Q: What surface does the binder cover on this target, a nucleotidyltransferase from Sinirhodobacter?

A: A helical face of nonpolar side chains and glycines, plus a neighbouring strand and loops rich in charged residues. All structures and binding outcomes here are predictions, with no affinity measurements behind them.

Q: The target sequence is: MGDVPEKPSQALMQGRHVIRQLVAQHRASNPRVFGSVLRREDGEDSDLDILVDPMPQTTLFDLGGLQEALEEALDVRVDVRTPRDLPERVRYRVLSEAVPV

The starting design, a 93-residue minibinder, is: MSRERRKEIKEKIKEALEIYIENGIDKESLIEILQAILDLLEDAAEEDDDPRLKKDIRLLKFFIRFIKNMEFVDEEELKQVAKEIEDFLDKLD

Backbone model:
Amino acid sequence: MGDVPEKPSQALMQGRHVIRQLVAQHRASNPRVFGSVLRREDGEDSDLDILVDPMPQTTLFDLGGLQEALEEALDVRVDVRTPRDLPERVRYRVLSEAVPV
Amino acid sequence: MSRERRKEIKEKIKEALEIYIENGIDKESLIEILQAILDLLEDAAEEDDDPRLKKDIRLLKFFIRFIKNMEFVDEEELKQVAKEIEDFLDKLD
């Protein structure tokens, strides 16, 4: 067990493989990060913003479960979004700037 | 509130979910039902430091946020979510 990350960017750096594994286990794909982590503006209270693509059969319980599993594994606040769950005002910007995990 | 009153409120919420599953088509009504469940769990969490309650509260907040942000929602998708919420509510003691 490694050091507990103090902020989302550290959690991302330490947990890329765990993120990919949990995303697949919850019937989703294409994990990407966006938000303050990309700009290195994250602090200890920031969320790790992760964007995923659901499969046709993916339920809200799968996505909510993924968020909980990521928080448990990474020990930081995680905000799981899908393109459909992004606010309309920022949807195109987030989709264009998000970077693969 | 008392445990007995929470059981009464839970039964009323379940009745609302059953009506929604049969007749509901709008996301606003489902959000109201989800908010009622969230209020019930948050009240219980004031008296019980149960990690399962905290997890359930976060899950409900995720559902409410997700549904609020959806621009277009399929009626069948909402009914499926409502059925899943009913199953979740039945597992709560």

How do they meet?

A: Through the binder's third and fourth helices and the loop between them. Nonpolar side chains cover target Leu60, Phe61, Leu63 and Gly64, while charged ones reach target Glu68, Asp79, Arg84 and Asp85.

Q: What happens with F62M and F66Y, both in the binder's third helix?

A: The pair is predicted to diminish binding, so the start remains the working design. Met62 keeps target Leu63 and Gly64 but loses the phenylalanine's reach to Gln67 and Val80, and Tyr66 slips off target Leu63. Thinner coverage may be the cost, though neither replacement can be singled out.

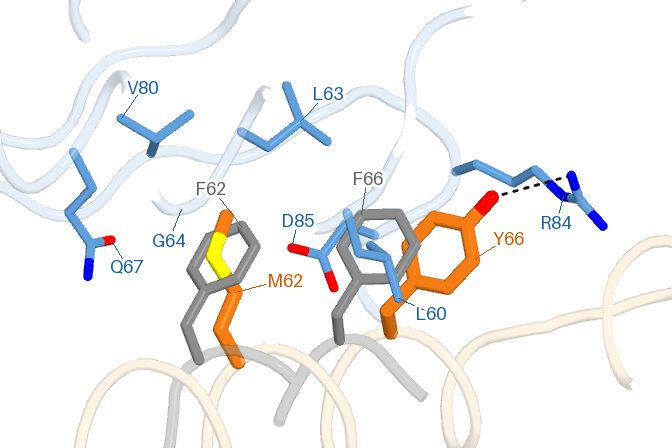
F62M and F66Y near target Leu60, Leu63, Gln67 and Val80, with old side chains gray, new ones orange and target residues blue. In every panel, a dashed line is a polar contact in that particular model; the text goes by what most predictions agree on, which may be fewer bonds.

Q: And K55P, earlier in that helix?

A: Predicted binding is about the same, and Lys55 stays. Proline rests against target Glu68 as lysine does, which suggests the positive charge contributes little there.

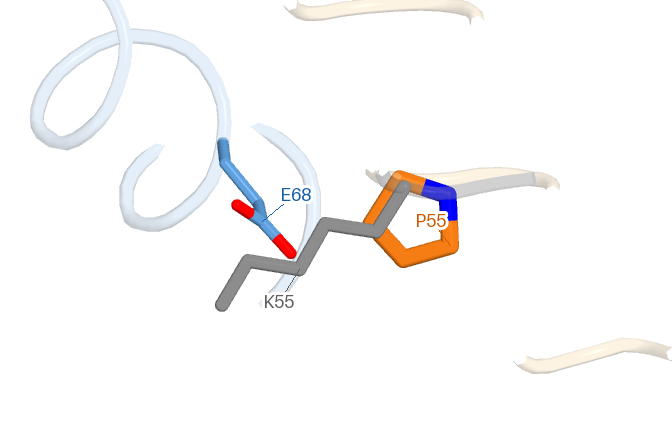
K55P beside target Glu68.

Q: What about N69D, at the end of the helix?

A: It is predicted to boost binding greatly and enters the working design. Asn69 hydrogen-bonds to target Asp85, including its backbone, whereas Asp69 forms a salt bridge with target Arg81. That arginine also lies near the binder's Arg65, so a negative charge probably eases a crowding of positive ones.

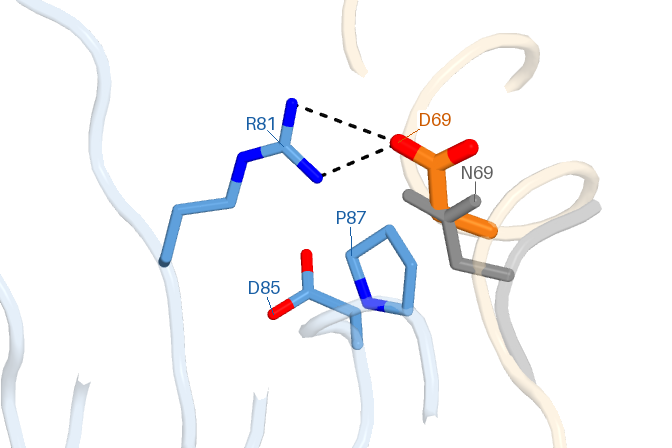
N69D with target Arg81 and Asp85.

Q: The next step is L59K, also in the third helix.

A: That design is predicted to bind far worse and is dropped. Leu59 lies against target Gly64, while lysine leaves that spot and only grazes target Glu68. Glycine exposes a flat stretch of helix, which likely suits a nonpolar cover better than a charge that prefers water.

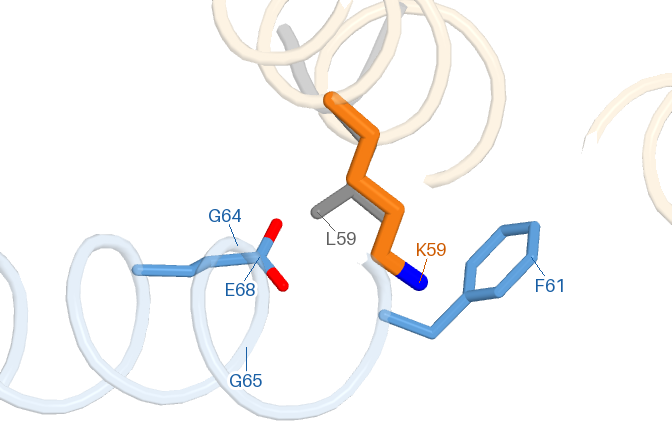
L59K near target Phe61, Gly64 and Glu68.

Q: How do D69E and, in the fourth helix, E84M fare?

A: Together they are predicted to diminish binding sharply, and neither is kept. Glu69 has the same charge as aspartate but is longer, and it loses the bridge to target Arg81. Met84 still touches target Thr59 but lacks the glutamate's hydrogen bond to the backbone of target Leu60. Either loss could matter.

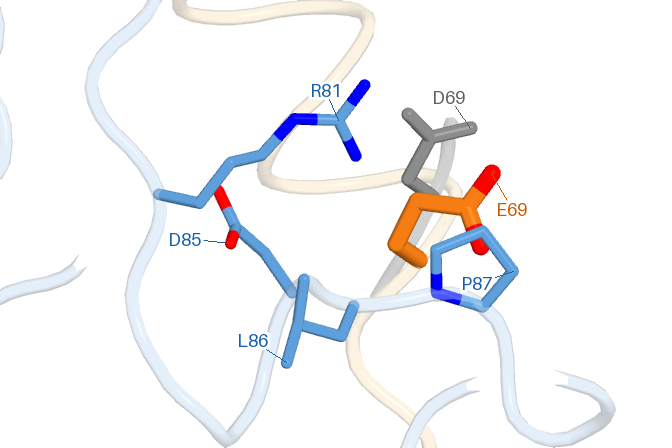
D69E near target Arg81 and Asp85.

Q: What follows from E77P and K91L, both in the fourth helix?

A: This version is predicted to bind much worse and is set aside. Proline removes the salt bridge from binder Glu77 to target Arg84, and binder Glu71 loses its own to target Arg91. Binder position 91 has no lasting target contact either way. Lost charge pairs are a plausible cause, as is proline straining the helix.

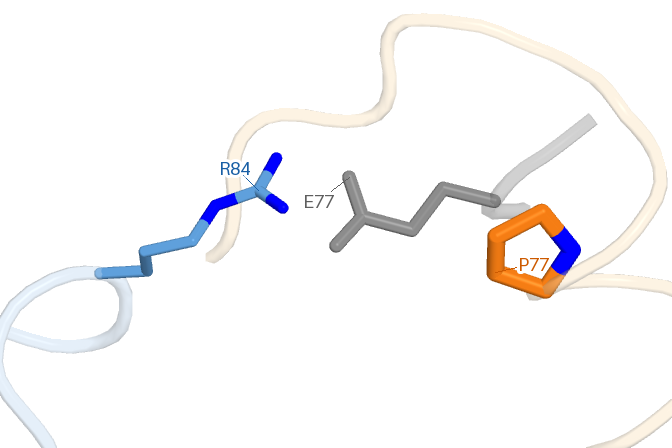
E77P beside target Arg84.

Q: And K55Y with I67M, in the third helix?

A: The pair is predicted to boost binding, and both are carried forward. Tyr55 lies against target Glu68 as lysine does. Ile67 only brushes target Leu60, and Met67 makes no steady contact in this model. Tyrosine may offer a broader surface, but the contacts do not explain the gain or show which replacement supplies it.

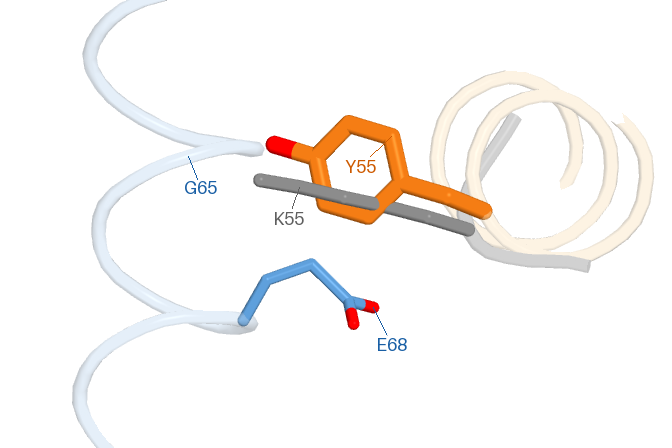
K55Y near target Gly65 and Glu68.

Q: What does F62Y do together with E77D?

A: The result is predicted to bind worse, so the working design stands. Tyr62 keeps target Leu63, Gly64 and Gln67 and adds a hydrogen bond to the backbone of Val80. Asp77 still pairs with target Arg84. However, binder Glu71, in the loop, loses its backbone hydrogen bonds with Arg84 and approaches the like-charged target Glu88. That shift may outweigh the new bond.

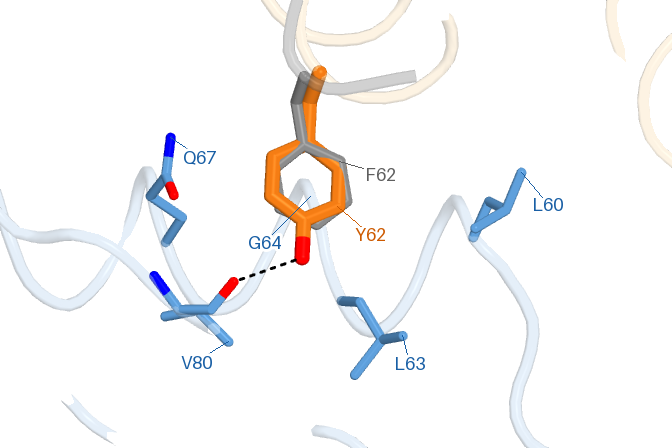
F62Y among target Leu63, Gly64, Gln67 and Val80.

Q: Next come R65L in the third helix and F88H in the fourth.

A: They are predicted to diminish binding severely and are discarded. No reliable bound arrangement emerges, so the new contacts are unknown. In the working design, Arg65 bridges target Asp79 and Asp85 and hydrogen-bonds to the backbone of Val80, while Phe88 lies against target Phe61. Leucine cannot make those polar bonds, and histidine is a more polar ring, so either could be responsible.

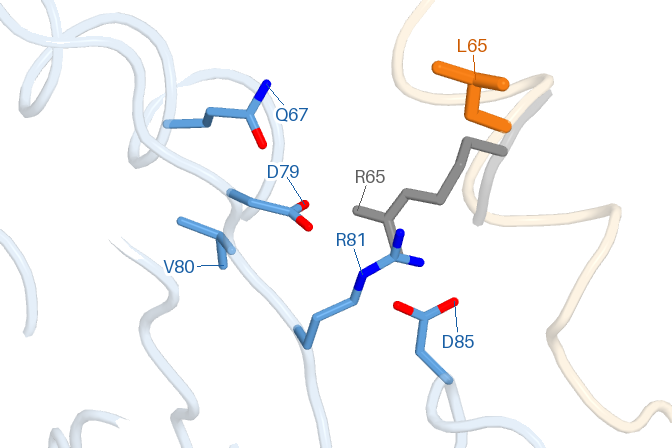
R65L near target Asp79, Val80, Arg81 and Asp85.

Q: What about F63A with F66Y?

A: This design is predicted to bind better and becomes the working design. Ala63 keeps target Leu60 but gives up Phe61, which binder Ile85 now touches. Binder Glu84 also settles against Leu60. Tyr66 retains the phenylalanine's contacts with target Leu60, Leu63 and Asp85. The smaller residue perhaps lets the fourth helix sit closer. Since F66Y also appears in the earlier losing pair, its own effect is unresolved.

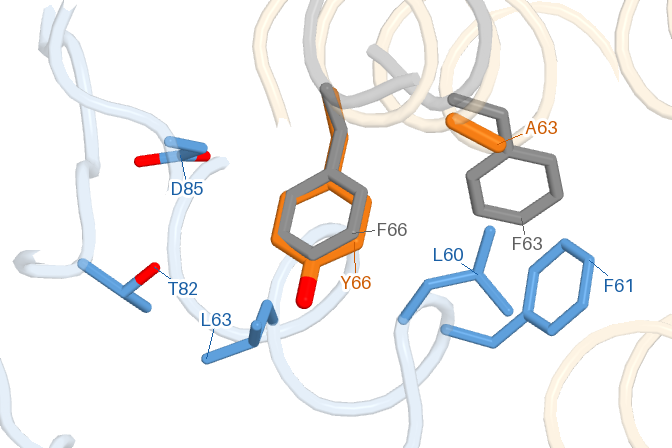
F63A and F66Y near target Leu60, Phe61, Leu63 and Asp85.

Q: And Y66E with M67Y?

A: These are predicted to diminish binding greatly, and neither stays. Glu66 loses target Leu63 and puts a negative charge near target Asp85, whose salt bridge with binder Arg65 disappears. The loop's backbone bonds to target Arg84 go too. Tyr67 touches target Leu60, as Met67 does by now. The acid is the likelier culprit, though it is not tested alone.

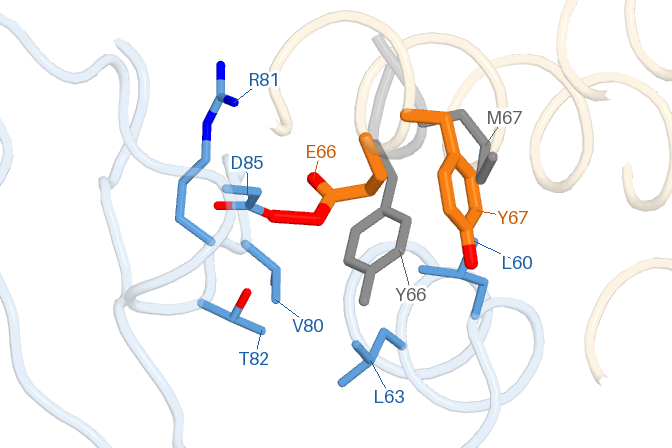
Y66E and M67Y near target Leu60, Leu63 and Asp85.

Q: What does E28K do in the second helix?

A: Predicted binding is essentially unchanged, and Glu28 remains. Neither side chain has a steady contact with the target, which probably explains why reversing the charge matters so little.

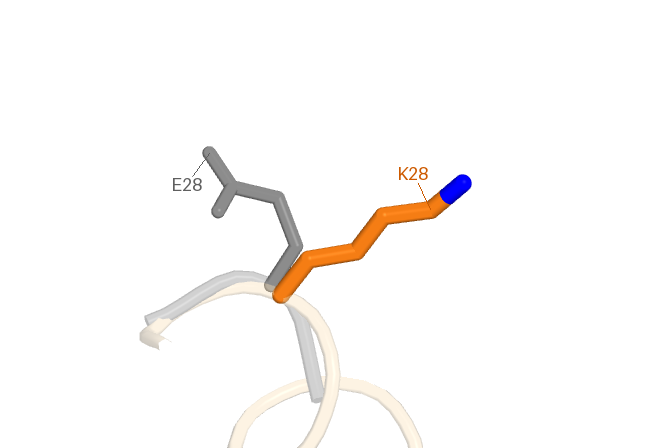
E28K, with no target residue close enough to be drawn.

Q: And V81F in the fourth helix?

A: It is predicted to bind about equally well and is not adopted. Phenylalanine rests on target Leu60, which valine only skims, and binder Tyr66 gains a hydrogen bond to target Thr82. But binder Glu71 loses its backbone bonds with target Arg84, so gains and losses may cancel.

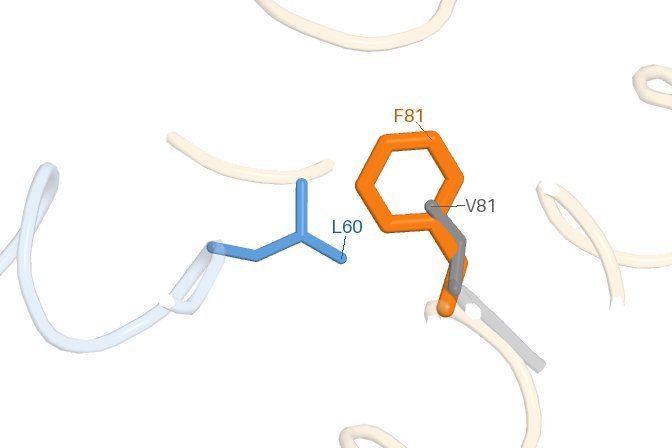
V81F beside target Leu60.

Q: What happens with E84M by itself?

A: It is predicted to diminish binding, so Glu84 stays. Methionine keeps target Thr59 but loses both the packing on Leu60 and the hydrogen bond to its backbone. Binder Ile85 also leaves target Phe61, and a loop hydrogen bond to target Arg84 is lost. This replacement may therefore account for part of the earlier loss alongside D69E.

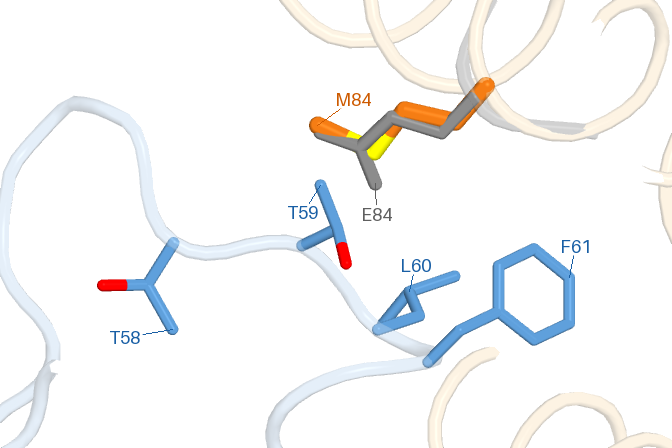
E84M near target Thr59, Leu60 and Phe61.

Q: And E84R at the same position?

A: Predicted binding holds about level, and the working design is unchanged. Arginine also keeps only target Thr59, so the glutamate's hydrogen bond appears dispensable. Unlike methionine, it leaves the surrounding contacts intact, and binder Val81 gains contact with target Leu60. The position may simply suit a polar side chain of either charge.

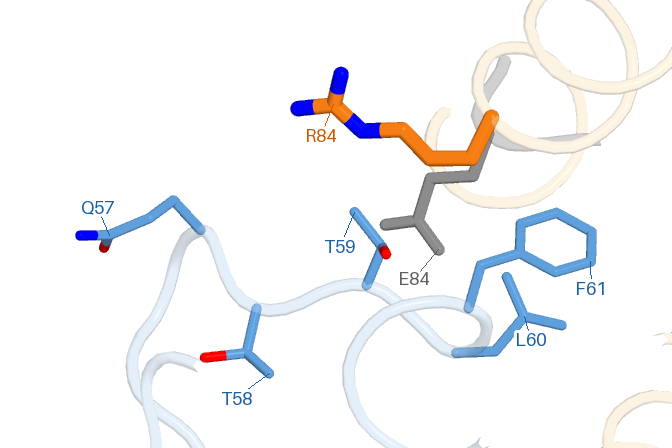
E84R near target Thr59, Leu60 and Phe61.

Q: What about F62H with E77W?

A: The combination is predicted to bind far worse and is rejected. His62 touches the same target Leu63, Gly64 and Gln67, but with a more polar ring. Trp77 lies against target Arg84 without the salt bridge, and binder Glu71 loses its backbone bonds to that arginine. Poorer nonpolar cover and a weaker hold on Arg84 could both contribute.

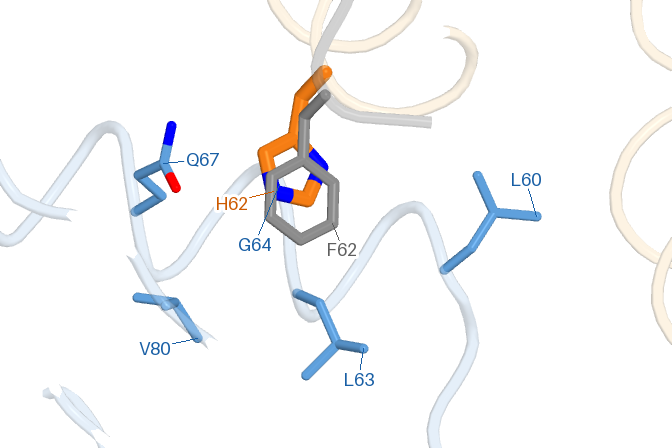
F62H among target Leu63, Gly64 and Gln67.

Q: Which design comes out best overall?

A: The one carrying K55Y, F63A, F66Y, I67M and N69D. It is predicted to bind far better than the start, with a confidently modelled interface.

Its sequence is: MSRERRKEIKEKIKEALEIYIENGIDKESLIEILQAILDLLEDAAEEDDDPRLKYDIRLLKFAIRYMKDMEFVDEEELKQVAKEIEDFLDKLD

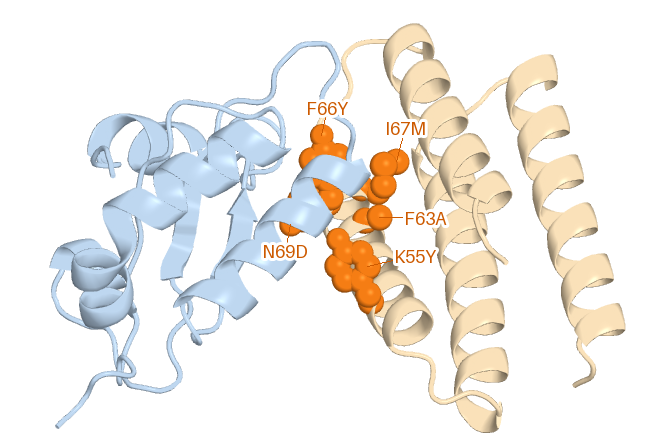
The final complex, with the target pale blue, the binder pale orange and side chains that differ from the start as orange spheres.

Q: What does this target want from a binder?

A: The predictions favor nonpolar cover over target Leu60, Phe61, Leu63 and Gly64, supplied by binder Leu59, Phe62, an aromatic residue at 66, Ile85 and Phe88. More bulk is not always favored, since Ala63 does well alongside Tyr66. Binder Tyr55 and Met67 are supported only as a pair.

Around that patch, they favor matched charges: binder Asp69 for target Arg81, binder Arg65 for target Asp79 and Asp85, and binder Glu77 for target Arg84, which the loop backbone also holds. Binder position 84 does better with glutamate or arginine than with methionine.

The clearest things to avoid are lysine at binder position 59 and methionine at 84. On evidence from paired replacements, the predictions also disfavor an acid at 66, a longer acid at 69, replacing Phe62, and removing the charge at 65 or 77.